Scientist: A tryptophan on one of the target's helices offers a broad aromatic face to a binder. The target is an NlpC/P60 domain-containing protein from Streptosporangiaceae, and the binder is a 65-residue helical minibinder.

Target sequence: MALMAEASATMKPTKSALQQAKAKRAIEVARNQLGDPYVWGATGPGAFDCSGLVQFAWRKAGVALPRTTWSMLSAVKKKVSLSHLEPGDLIFTDSGGHVGMYLGHDKVIAAPHTGAVVRIDSLSGYWSSSFVAAVRPGV

Starting binder: MTEDEKDEAPMRIARKYRDLLKAGKISRKEAVRLAREALKREYPELYAELERKGLIKAVFYHLSQ

Predicted complex (target, then binder):
């Protein structure tokens, strides 16, 4: 009994490790979209709006997110402060109408607006000064 | 109202007024105002929920840009 339970625990990753693995995968998927055009309403592949990009990336990591920023804010229960961001966290700005994904190391990937492409910005600046909320998918 | 409809209905409304804006038939301020009024009229319970959560501006952010 105890040996089987202990072996089972050592063979399974922790919930934190599973979430971190999913976040790493979502980040890899999002980085592969660098340079893709922003198109309002687009969910990929090849073009994205802001929520479409993060939805696409997390879906590839095995986590279904709702389509819109306002539904993501309601549905993802793990809330995160600006000072406790971890890679994969979703950052919301502009009254909750805009979203990007934290990559770690002061970097945020997003599909920003019409006329732009998927790109990486510094967390310092717009993303921190316009911060409304952050959430952690995959928990 | 399904969770999918809670996303799809505001997006459809926003797209309608974005199309009028792109056609030059209304201004951006009018597009945002009319879209908000349409959401409130057509989906009053959803509108009240979004208003209580402080998310009405989020719904129409991209139209306001």

Colleague: That tryptophan is W70. The target's site also includes W40, the stretch from R67 to S74, and a loop around G96. All structures here are computed, and every verdict on binding is a prediction from the modelled interface, with nothing measured.

Scientist: With the starting binder as the baseline, what does A58V+V59G do?

Colleague: Predicted binding is greatly reduced, with no reliable pose. In the baseline, these neighbours on binder helix 4 touch different parts of the target: A58 meets G96, and V59 meets W70. Valine may crowd the loop, while glycine gives up a hydrophobic contact and tends to loosen a helix.

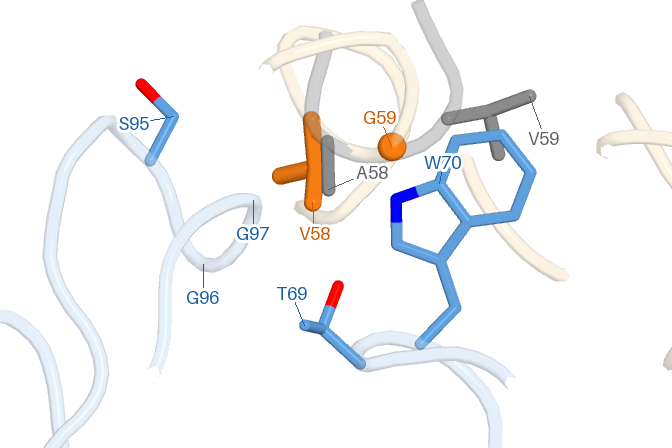
A58V+V59G near target W70 and G96, with old side chains in gray, new ones in orange and target residues in blue. These views use one predicted model apiece and draw its polar contacts as dashes; the text counts only contacts that most of the models share.

Scientist: How about L55N+A58G?

Colleague: Again, predicted binding is sharply reduced, and the binder cannot be placed confidently. Its L55, also on helix 4, normally lies against target W70. Polar asparagine is probably a poor partner for that ring, and glycine removes the methyl group that meets target G96.

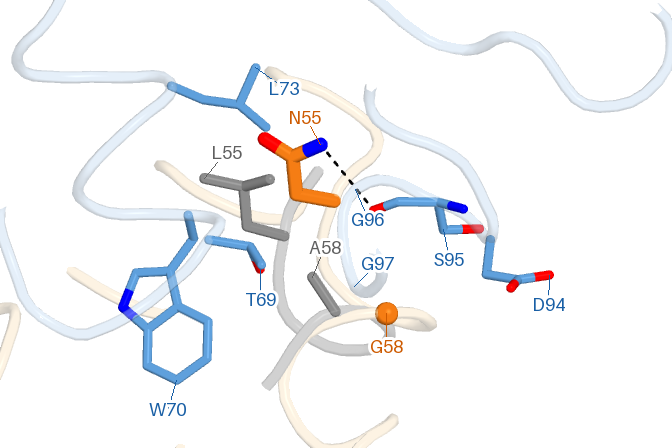
L55N+A58G beside target W70, L73 and G96.

Scientist: What happens with V59A+Y61L?

Colleague: This design has much reduced predicted binding and an uncertain pose. Binder Y61 normally hydrogen-bonds to target D94 and rests against D94, G97 and H98. Leucine has neither its flat ring nor its hydroxyl, and alanine at 59 may fall short of target W70. Either mutation could be responsible.

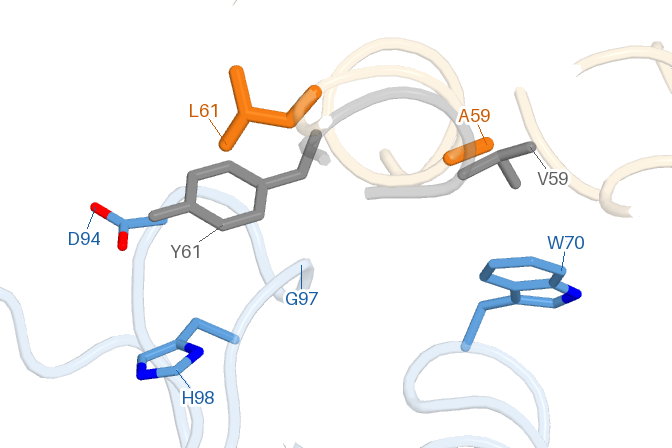
V59A+Y61L overlaid on the baseline pose, with target W70, D94, G97 and H98.

Scientist: And D7E+R18S, on helix 1?

Colleague: Predicted binding is reduced. Binder D7 hydrogen-bonds to the target's R67 backbone, T68 and S71. The longer glutamate keeps the R67 and S71 bonds and reaches P66, but loses the bond to T68, suggesting that aspartate's length fits better. Serine at 18 still touches target W40, while binder H62 loses its bond to the target's G97 backbone.

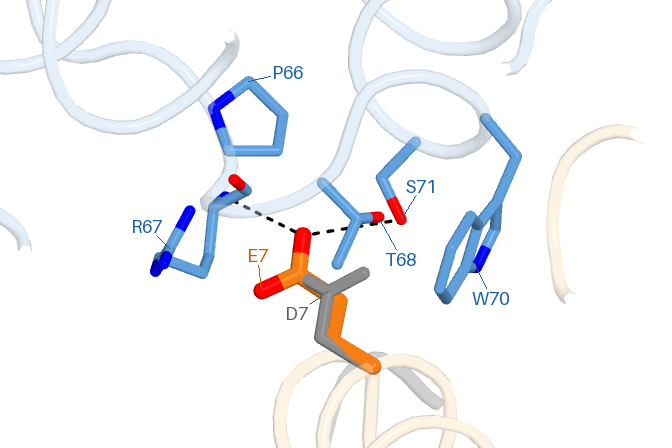
D7E among target P66, R67, T68 and S71.

Scientist: What about K6P+L55E?

Colleague: The result is heavily reduced predicted binding, without a trustworthy pose. Binder K6 only grazes target W70, but proline lacks a backbone NH and could disturb helix 1. Glutamate would also put a charge where L55 offers that tryptophan a hydrocarbon surface.

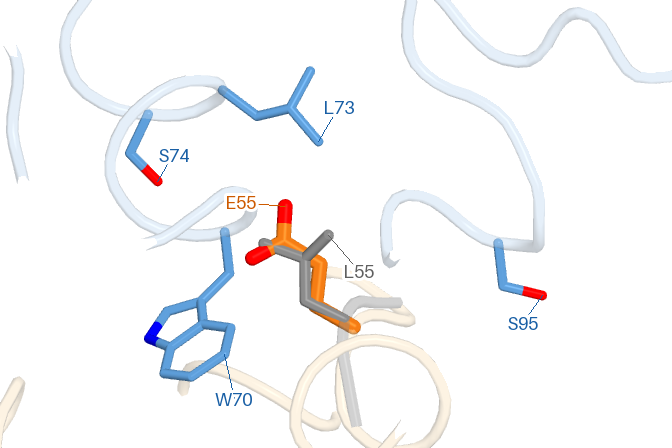
L55E overlaid on the baseline pose, near target W70, L73 and S74.

Scientist: How does R18M+V59S fare?

Colleague: Predicted binding is strongly reduced, and no convincing complex forms. Binder R18 lies against target W40, where its positive charge could interact favorably with the aromatic ring. Methionine keeps much of the length but no charge. Serine, meanwhile, leaves a small polar group where V59 meets target W70.

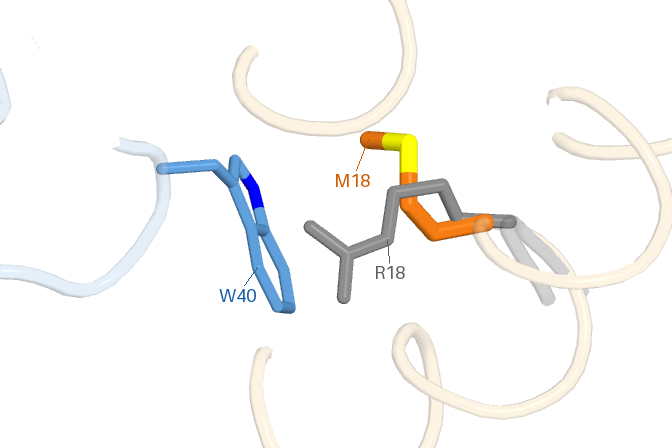
R18M beside target W40.

Scientist: What comes of P10H+A14V?

Colleague: Greatly reduced predicted binding, with the placement unresolved. On binder helix 1, P10 touches target W70 and A14 touches target W40. Both replacements are bulkier, so they may hold the helix away from the tryptophans.

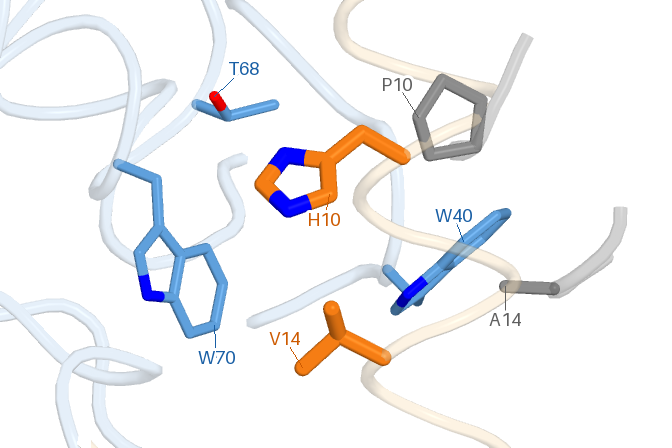
P10H+A14V with target W40, T68 and W70.

Scientist: And P10T+Y61F?

Colleague: Predicted binding is improved, and this becomes the baseline. Threonine keeps the contact with target W70 at a size close to proline's, while restoring a backbone NH to the helix. Phenylalanine stays against target D94 and G97, though the D94 hydrogen bond and H98 contact disappear. The tyrosine hydroxyl therefore seems dispensable, but the contacts don't explain the gain or show which mutation supplies it.

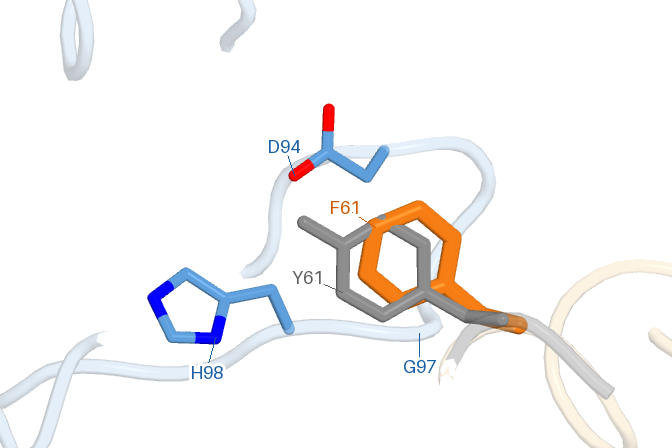
Y61F beside target D94, G97 and H98.

Scientist: With those carried forward, what does R18Y+L55M do?

Colleague: It leaves predicted binding reduced. Tyrosine still touches target W40, and methionine keeps target W70 while also reaching L73. That extra reach is no guarantee of a gain. Losing arginine's charge or introducing a more flexible side chain might outweigh it, though the contacts alone don't account for the decline.

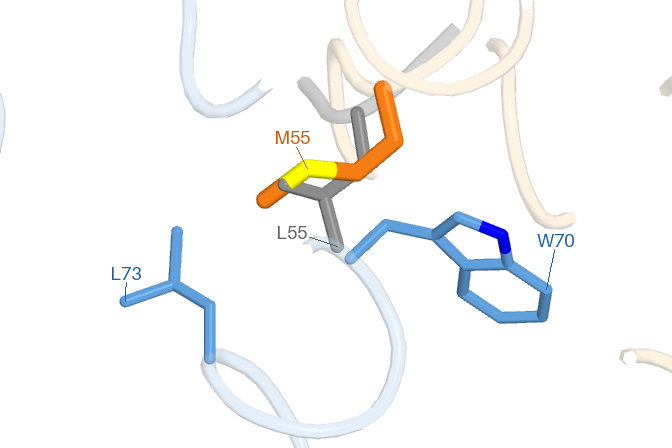
L55M near target W70 and L73.

Scientist: What about R18Y+V59I?

Colleague: Here predicted binding is far more severely reduced, and there is no dependable pose. The R18Y mutation beside target W40 is shared with the previous design, which keeps its pose, so suspicion falls on V59I. Even an added methylene may be too much against target W70.

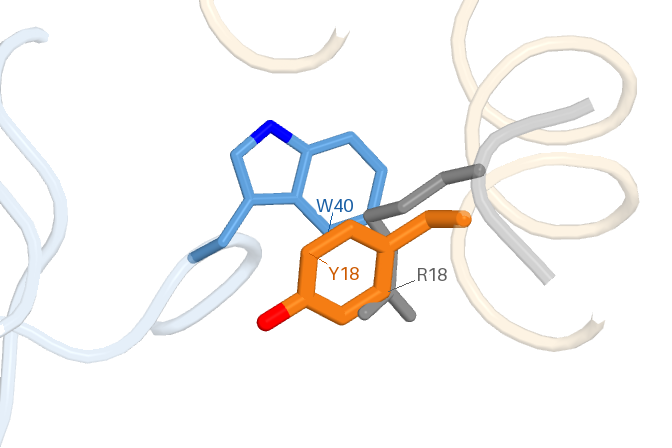
R18Y next to target W40.

Scientist: How does M11Q+F61D compare?

Colleague: Its predicted binding is reduced. In this baseline, binder M11 spans target W40 and T68, whereas glutamine touches only T68. Aspartate at 61 trades the ring's contacts with target D94 and G97 for a hydrogen bond to S95. Binder Q65 also gains bonds to target Y38, G97 and T114. These polar gains apparently fail to repay the lost packing.

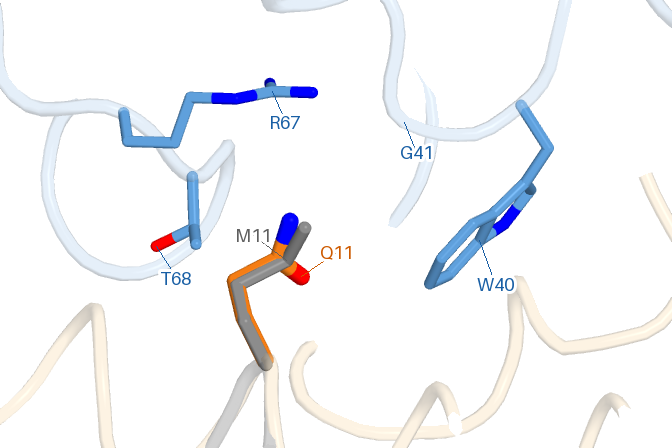
M11Q near target W40, R67 and T68.

Scientist: And L55E+F61H?

Colleague: Predicted binding is drastically reduced, leaving the pose in doubt. Histidine keeps a ring where F61 meets target D94 and G97, but a smaller, more polar one. Glutamate again replaces the leucine against target W70. Both designs containing L55E lose their pose, which suggests that a charge is unwelcome there.

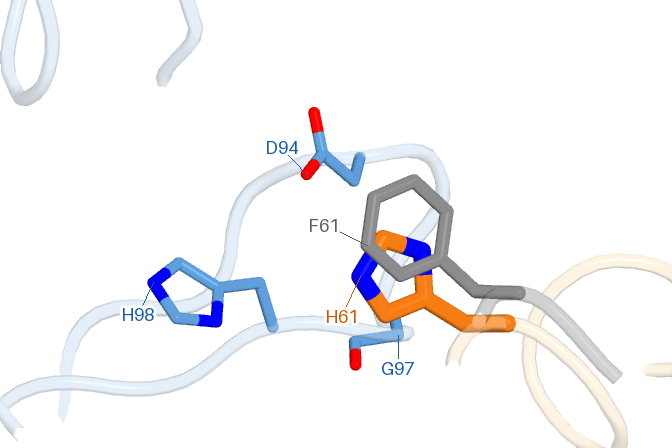
F61H with target D94, G97 and H98.

Scientist: What is the outcome for L46I+A58N?

Colleague: A steep reduction in predicted binding, with no settled pose. L46, on binder helix 3, only brushes target W70, although changing its branching could disturb the binder's own packing. Asparagine adds bulk and polarity against target G96. Together with the valine and glycine designs, this hints that position 58 suits something as small and helix-friendly as alanine.

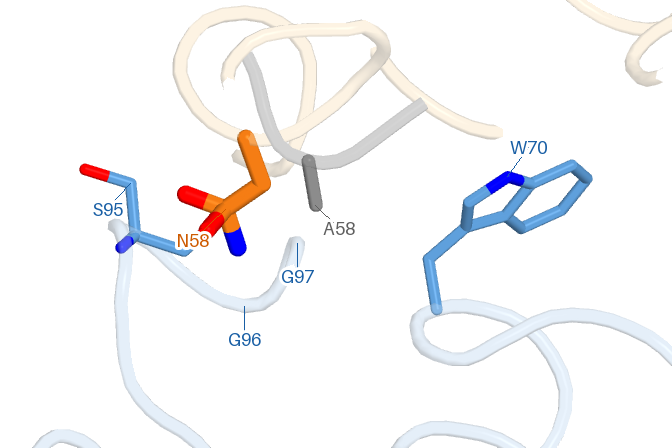
A58N beside target S95, G96 and G97.

Scientist: What about R15A+V59L?

Colleague: Predicted binding is greatly reduced. The complex still has a pose, with binder A15 touching target W40 and L59 touching W70. However, binder L55 leaves W70 for target L73, and binder F61 picks up target S95. The larger leucine may displace its helix neighbour, while alanine offers W40 much less surface than arginine does.

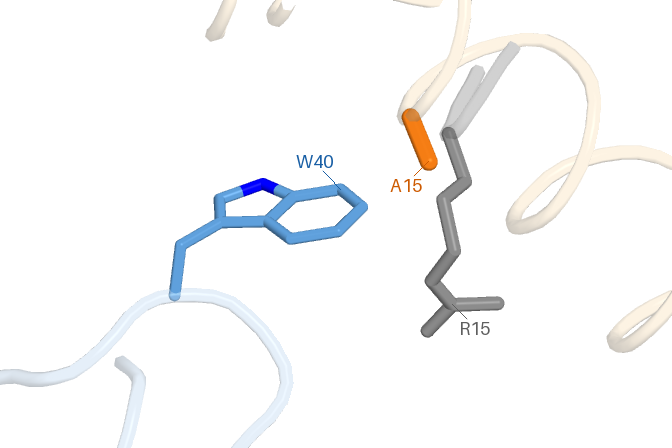
R15A against target W40.

Scientist: How does A14G+L50I fare?

Colleague: This design shows improved predicted binding and becomes the baseline. Glycine at 14 has only a marginal contact with target W40, and isoleucine at 50, on helix 3, keeps leucine's contact with target W70. Binder L46 now packs against W70 too, and binder L55 adds target L73 without leaving W70. Removing a methyl group and shifting a branch may let the helices settle closer, though the two effects cannot be separated.

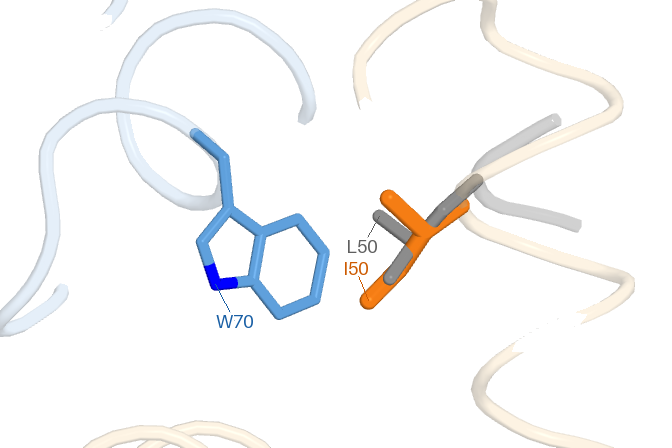
L50I beside target W70.

Scientist: From that baseline, what does M11W+L55I do?

Colleague: Predicted binding is sharply reduced, and the docking is unreliable. Tryptophan may be too bulky for the space binder M11 fills between target W40 and T68. Isoleucine branches closer to the backbone than leucine, so it may not span target W70 and L73 as L55 does. Hydrophobicity alone appears insufficient.

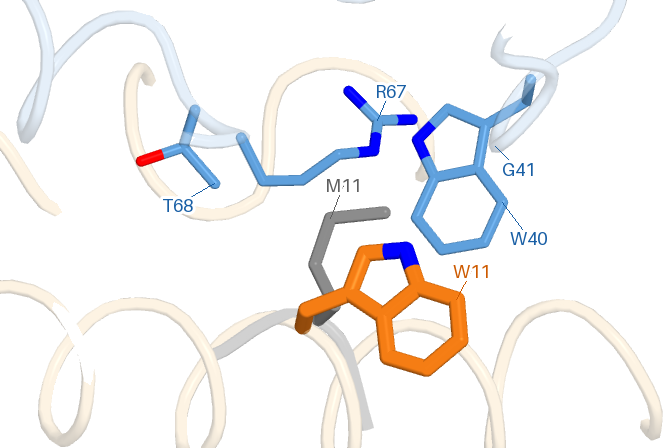
M11W among target W40, G41, R67 and T68.

Scientist: And M11T+V59L?

Colleague: It too has greatly reduced predicted binding and no credible pose. Threonine is probably too short to bridge target W40 and T68, and leucine again enlarges the side chain facing target W70. Every design that alters V59, whether to something smaller or larger, fares much worse, though each also carries another mutation.

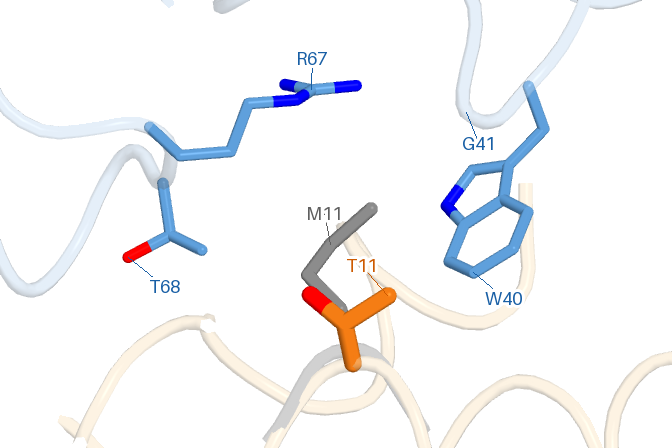
M11T overlaid on the baseline pose, near target W40, R67 and T68.

Scientist: Which design is best overall?

Colleague: The one carrying P10T+A14G+L50I+Y61F. Its predicted binding is greatly improved over the start, and its interface is modelled with confidence. In that complex, binder T10 hydrogen-bonds to target W70, and binder H62 both packs against and hydrogen-bonds to target W40.

Its sequence: MTEDEKDEATMRIGRKYRDLLKAGKISRKEAVRLAREALKREYPELYAEIERKGLIKAVFFHLSQ

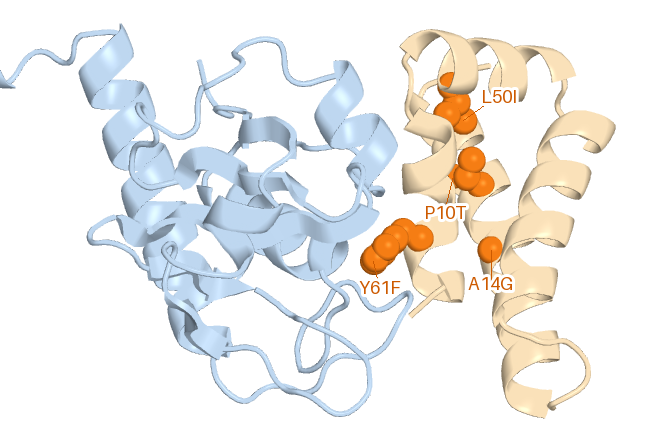
The whole final complex, with the target in pale blue, the binder in pale orange and side chains that differ from the start as orange spheres.

Scientist: So what does this target want from a binder?

Colleague: The predictions favor close packing around both of its tryptophans, although the paired mutations make any rule for a single position an inference. Target W70 is best surrounded by aliphatic side chains from the binder's L46, I50, L55 and V59, with K6 alongside and a compact threonine at 10. Target W40 suits the binder's long, unbranched M11, its arginines at 15 and 18, and H62, with little or no side chain at 14.

Around those centres, the favored binder has a short aspartate at 7 bonding to target R67, T68 and S71, and a lysine at 53 bonding to target S74. It meets the target's D94 to G97 loop with alanine at 58 and a phenyl ring at 61.

The predictions argue against resizing binder V59 or A58, putting polar or charged groups at 55, adding bulk at 10, 11 or 14, and trading hydrophobic packing for extra hydrogen bonds.